# Designing a nanobody against RsfB

Our target is the anti-sigma-F factor antagonist RsfB from Mycobacterium tuberculosis: MSAPDSITVTVADHNGVAVLSIGGEIDLITAAALEEAIGEVVADNPTALVIDLSAVEFLGSVGLKILAATSEKIGQSVKFGVVARGSVTRRPIHLMGLDKTFRLFSTLHDALTGVRGGRIDR

Our starting nanobody, numbered sequentially along the chain, is: QLQLVESGGGLVQAGGSMRLSCAASGFSSDSALGWHRQAPGKQRELVAKIRGGSIEYDDSVKGRFTISRDNTKNTVYLQMNSLKVEDTAVYYCAAERYGPTITVRYWGQGTQVTVSS

A model of the two together, with the target as the first chain:
């Protein structure tokens, strides 16, 4: 069970949406592991990506930078959302203005609905 | 394309047998493959895992369940014998990829197994 300190990463498919669920602490020590996991999922060309931070216990500035970089890298063709709630994750994201950079949701259910949302073409 | 697709679930009487299959497309032979299950109202728990020559079983299924792997088909199997009502759960295929810094676990969508008395 020995990984870089205090991070877990799991991936599940939700009807074409890749959900990357993170647990533990996102800081300088764990940043490379998070970047590796994100890169692996993005390379599989998902239709949409959700990063679920619900089990994250600490979100440092490097984590905020990784989230912003992911949004930029993934581009316009892949929908992207972040699940964050409470003072550990949502507040730092909001204080850094990143809610203007990517879509931010309070629950996984809302994120899955939001990244699947689209207009029916007429 | 990394994909885990379970099949073989369904309804079976207690004492019966069932075989689950999971096609693990895109995973290398050095990935761990396995089965977890989640009964109603419970947390998902390990049932069996195989990596190379190493096999691990939960104590509650030892002697009744057998995990096996066909690397030429990228498929993992769970043979379940002497099924009990308490084996009723959604069974999830899982794969673990070992990276330089982290192990990432992938989940399938699950297949329902219902054991009736």
């Amino acid at each position: 069970m020995s990984a870089p300190d205090s991070i877990t990463v799991t991936v599940a498919d939700h009807n074409g949406v890749a959900v990357l669920s993170i647990g533990g602490e996102i800081d300088l020590i764990t940043a490379a592991a998070l970047e590796e996991a994100i890169g692996e999922v993005v390379a599989d060309n998902p239709t949409a990506l959700v990063i679920d931070l619900s089990a994250v216990e600490f979100l440092g500035s490097v984590g905020l930078k990784i989230l912003a970089a992911t949004s930029e890298k993934i581009g316009q063709s892949v929908k992207f959302g972040v699940v964050a709630r409470g003072s550990v994750t949502r507040r730092p994201i909001h204080l850094m203005g990143l809610d203007k950079t990517f879509r931010l949701f309070s629950t996984l259910h809302d994120a899955l609905t939001g990244v699947r949302g689209g207009r029916i073409d007429r | 394309q990394l994909q885990l697709v379970e099949s073989g679930g369904g309804l079976v009487q207690a004492g019966g047998s069932m075989r689950l299959s999971c096609a693990a497309s895109g995973f290398s032979s050095d990935s761990a493959l396995g089965w977890h299950r989640q009964a109603p109202g419970k947390q998902r728990e390990l049932v069996a895992k195989i990596r190379g020559g190493s096999i691990e079983y939960d104590d509650s299924v030892k002697g009744r369940f057998t995990i096996s792997r066909d690397n030429t088909k990228n498929t993992v199997y769970l043979q379940m014998n002497s099924l009990k009502v308490e084996d009723t759960a959604v069974y999830y295929c899982a794969a673990e990829r070992y990276g330089p810094t982290i192990t990432v676990r992938y989940w399938g969508q699950g297949t329902q197994v219902t054991v009736s008395s």

Every structure and outcome here comes from computation, and none from experiment.

1. We begin in the binder's CDR3 loop with Gly99Ile, where glycine only grazes the target's helical Glu36. What this mutation does, basically, is leave predicted binding about as it was. Isoleucine rests against Glu36, but binder residues 100 and 101 lose contacts with it, so gains and losses may cancel. The starting design remains the running best.

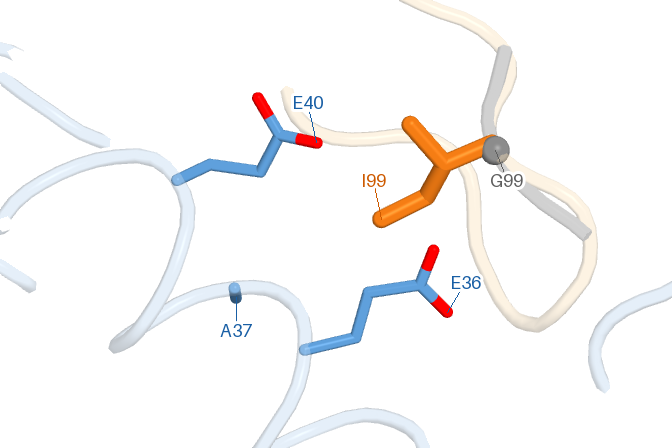
Gly99Ile near target Glu36, Ala37 and Glu40, with the old side chain gray, the new one orange and target residues blue. The close-ups each come from a single predicted structure, whose polar contacts are dashed; the text goes by what most predictions agree on, which may be fewer bonds.

2. Next door, Pro100Tyr replaces a proline that leans on target Glu36. In terms of predicted binding, this makes the binder inferior to the running best. No reliable bound structure emerges, so we can only guess that the loop benefits from proline's rigidity or compactness. Proline stays.

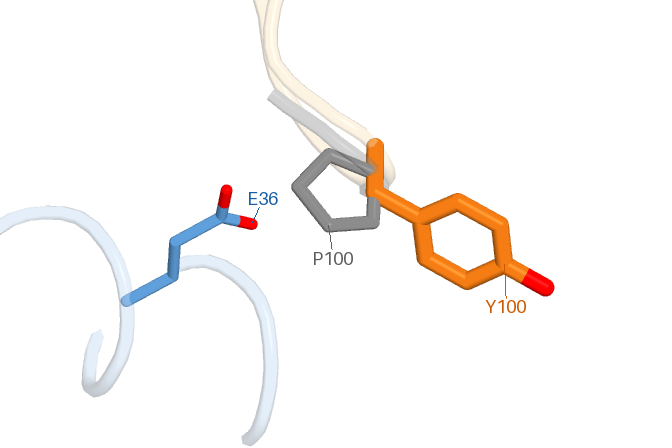
Pro100Tyr beside target Glu36.

3. Tyr106Phe removes the hydroxyl from a CDR3 tyrosine that touches target Val11 and hydrogen-bonds to Glu40. The substitution reduces predicted affinity for the target. The binder can no longer be placed with confidence, which suggests that the hydroxyl's bond to the carboxylate matters. We keep tyrosine.

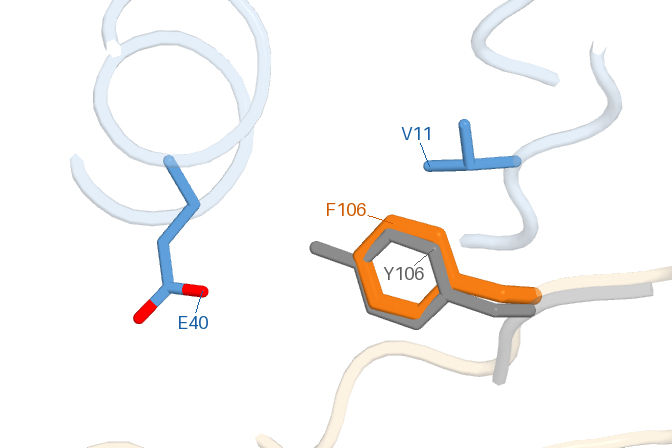
Tyr106Phe with target Val11 and Glu40.

4. Thr101Asp changes a CDR3 residue that hydrogen-bonds to target Glu36 through both backbone and side chain. Introduced into this binder, it is an improvement for modelled binding. The binder shifts: Asp101 touches target Ile29 and pairs its backbone with Ile7, while binder Thr103 pairs with target Ile7 and Val9. Some contacts go, including binder Pro100 against target Glu36, but zipping CDR3 along the target's strand probably outweighs them. This becomes the running best.

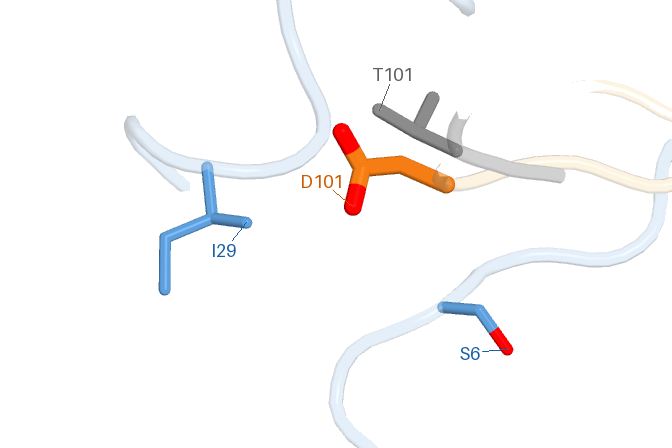
Thr101Asp near target Ser6 and Ile29, with the old binder laid onto the new pose.

5. Arg105Asp reverses a charge in CDR3, where arginine lies against target Thr10 and makes backbone hydrogen bonds with Val9 and Val11. Predicted binding of the target deteriorates sharply. There is no trustworthy structure to inspect, but aspartate is a poor strand former and may upset the pairing. Arginine stays.

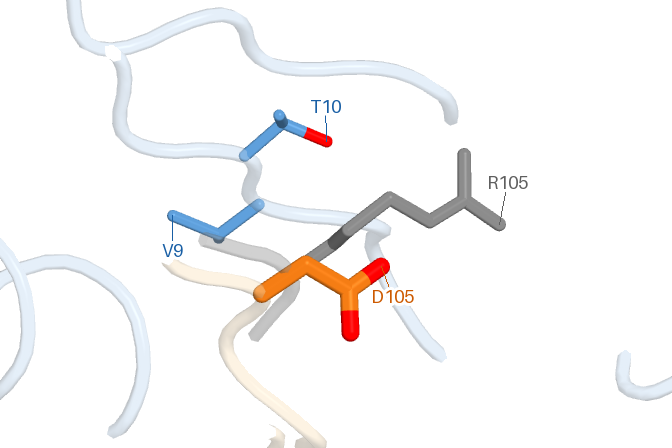
Arg105Asp beside target Val9 and Thr10.

6. Arg105Met offers a long, neutral side chain at that same spot against target Thr10. What it does, basically, is greatly reduce predicted binding. Again the binder's placement is uncertain. Length alone apparently cannot stand in for arginine's charged, hydrogen-bonding tip, and we drop the mutation.

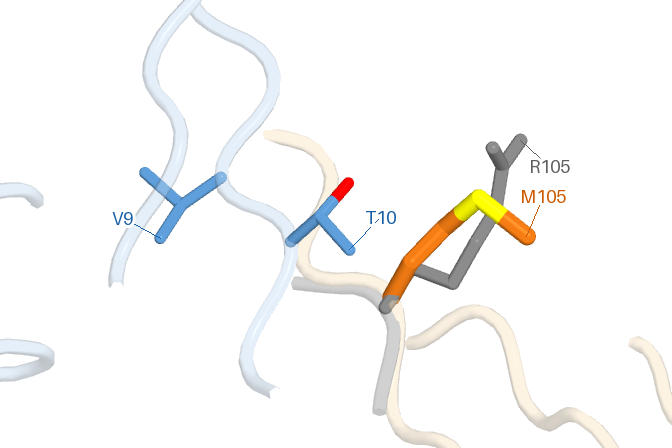
Arg105Met beside target Val9 and Thr10.

7. Asp101Val revisits the residue now paired with target Ile7 and touching Ile29. In terms of predicted binding, it makes the binder far superior to the running best. Valine keeps the backbone pairing and settles against target Thr30. Elsewhere, binder Gln1 meets target Asp44, binder Val104 meets target Val9, and binder Tyr106 hydrogen-bonds to target Glu40. Valine is branched like the original threonine but wholly nonpolar, so it plausibly suits both the strand and this patch. We carry it forward.

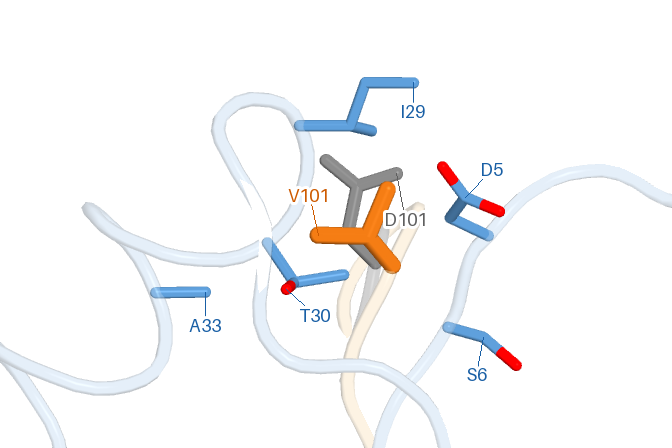
Asp101Val among target Asp5, Ser6, Ile29, Thr30 and Ala33.

8. Over in CDR2, Arg51Tyr replaces a residue with no lasting target contact. The substitution is roughly neutral with respect to computed affinity. Tyrosine makes no stable contact either, which may be why, and the contacts gained elsewhere bring no clear benefit. The running best is unchanged.

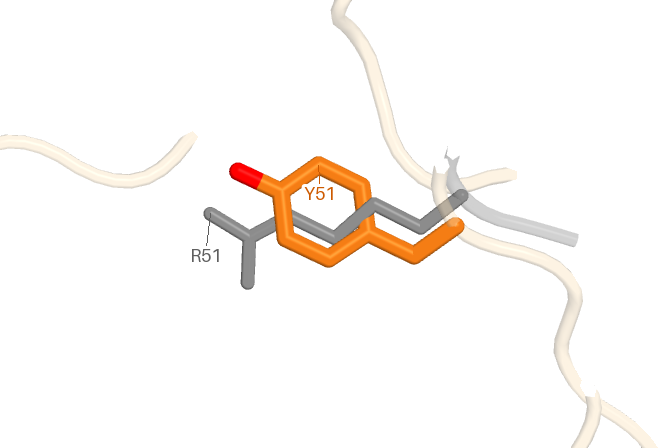
Arg51Tyr, with no target residue close enough to draw.

9. Arg51Leu puts an aliphatic side chain at that same position off the interface. Introduced into this binder, it is a setback for predicted binding. Leucine also stays clear of the target, yet several contacts disappear, including the salt bridge from binder Arg97 to target Glu40. The effect is presumably indirect, and local contacts don't explain why leucine differs from tyrosine. We keep arginine.

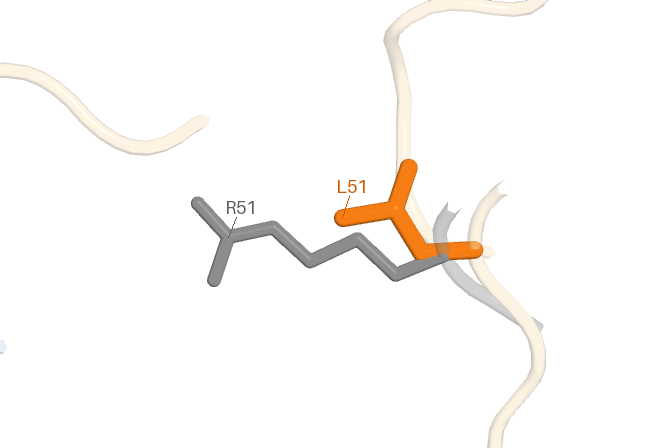
Arg51Leu, with no target residue near enough to show.

10. Back in CDR3, Thr103Met alters a residue whose backbone pairs with target Ile7 and Val9. Modelled binding remains comparable. Methionine preserves the pairing and adds contact with target Thr8, so the backbone seems to do the important work here. Threonine stays.

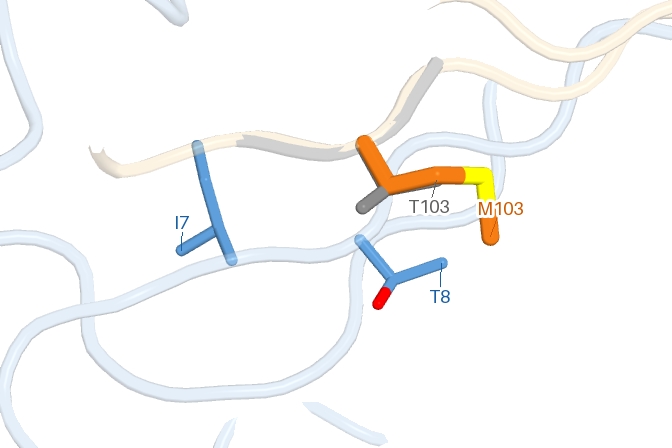
Thr103Met alongside target Ile7 and Thr8.

11. In CDR1, Ser31Tyr enlarges a serine that has no consistent contact with the target. What this does, basically, is boost predicted binding. Tyr31 hydrogen-bonds to target Glu40, and binder Tyr106 now presses against that same glutamate. The longer side chain probably delivers a hydroxyl where serine could not reach. This is our new running best.

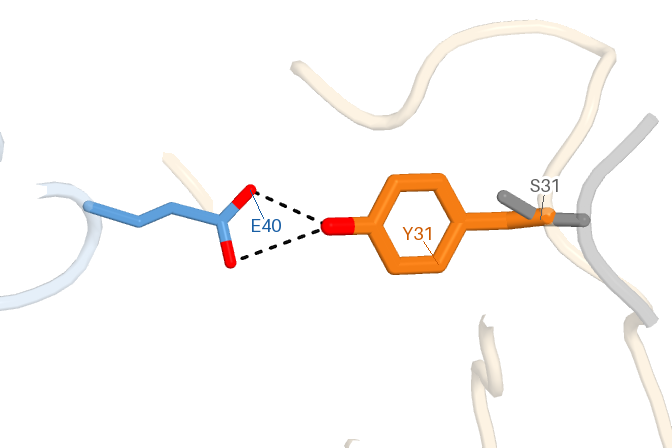
Ser31Tyr with target Glu40.

12. Val104Tyr puts a large ring where a CDR3 valine just brushes target Val9, Ala37 and Glu40. In terms of expected binding, it makes the binder far inferior to the running best. The ring sits against Ala37, but binder Tyr31 loses its bond to target Glu40, and binder Leu2 lets go of target Glu40 and Asp44. The extra bulk likely wedges the binder away from the helix. We keep valine.

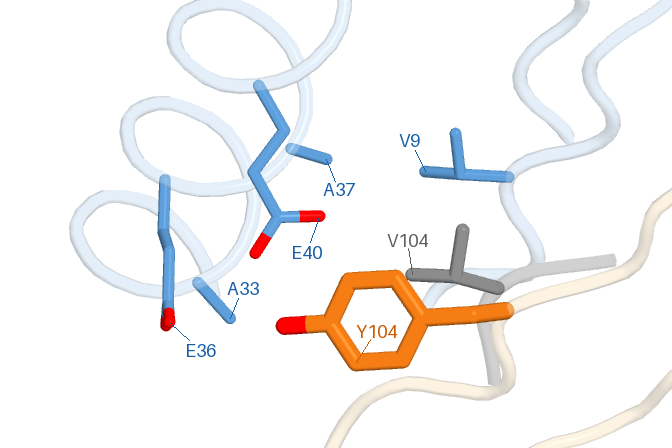
Val104Tyr among target Val9, Ala33, Glu36, Ala37 and Glu40.

13. Thr103Leu returns to the threonine paired with target Ile7 and Val9. The substitution is essentially neutral for predicted affinity. Like methionine, leucine retains the backbone bonds and touches target Thr8, again suggesting that extra contact there earns little. The running best stands.

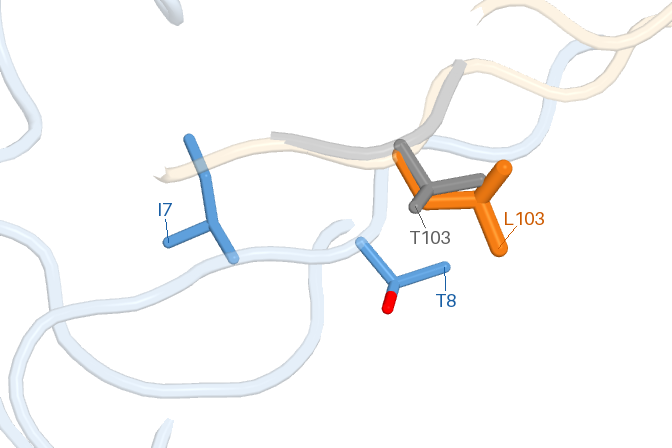
Thr103Leu alongside target Ile7 and Thr8.

14. Tyr106Lys replaces the tyrosine that now nestles against target Val11, Glu40 and Val41 and hydrogen-bonds to the glutamate. Introduced into this binder, it is a major setback for computed binding. Lysine only skims Val11, while binder Leu2 and Tyr31 lose their holds on the helix. Together with the phenylalanine trial, this suggests that the site needs both ring and hydroxyl, and a positive charge is no substitute. Tyrosine stays.

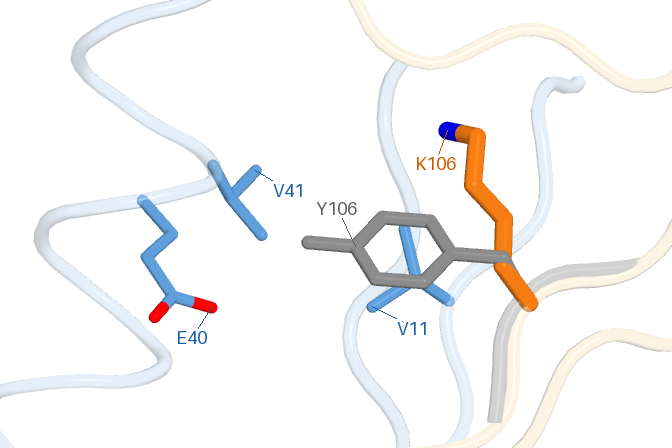
Tyr106Lys with target Val11, Glu40 and Val41.

15. Arg105Glu swaps the arginine paired with target Val9 and Val11 for an acid. Predicted binding deteriorates. Glutamate keeps the pairing and hydrogen-bonds to target Thr10, but the binder's framework loses ground: Trp107 comes off target Thr10 and Ala12, and Gln109 loses its bond to target Asp13. Arginine may help seat this neighboring stretch, though its own contacts don't explain its advantage over aspartate, methionine and glutamate. We retain it.

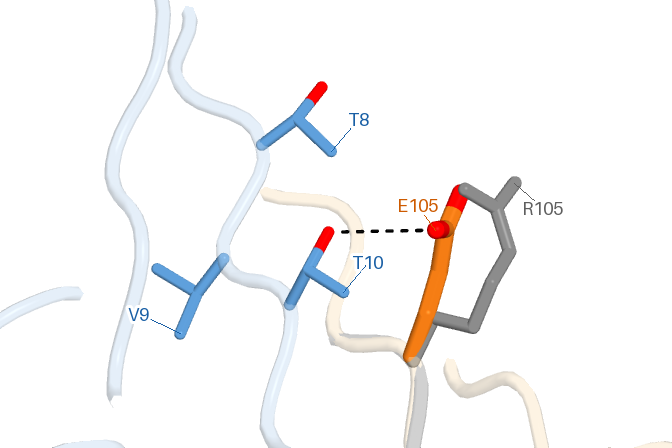
Arg105Glu beside target Thr8, Val9 and Thr10.

The best design overall carries Ser31Tyr and Thr101Val, the latter reached by way of aspartate, and is predicted to bind far better than the start: QLQLVESGGGLVQAGGSMRLSCAASGFSSDYALGWHRQAPGKQRELVAKIRGGSIEYDDSVKGRFTISRDNTKNTVYLQMNSLKVEDTAVYYCAAERYGPVITVRYWGQGTQVTVSS

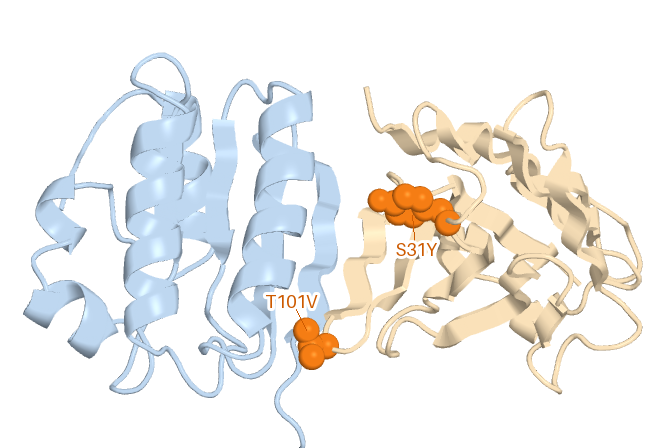
The final complex, with the target pale blue, the binder pale orange and side chains that differ from the start as orange spheres.

So what does RsfB want from a binder? The predictions favor, first, a strand to pair with its own: binder Val101, Thr103, Arg105 and Trp107 make backbone hydrogen bonds along target Ile7, Val9 and Val11. They favor a small, branched, nonpolar side chain at binder position 101 and arginine at 105, while 103 accepts threonine, methionine or leucine. Binder Ile102, never varied here, adds hydrophobic contact with target Ile7, Val9 and Ala33.

Second, they favor surrounding the target's helical Glu40, with hydrogen bonds from binder tyrosines 31 and 106, a salt bridge from Arg97 and contact from Leu2. In the binder, they argue against tyrosine at 100, a bulky ring at 104, an acid or methionine at 105, leucine at 51, and giving up either the ring or the hydroxyl at 106.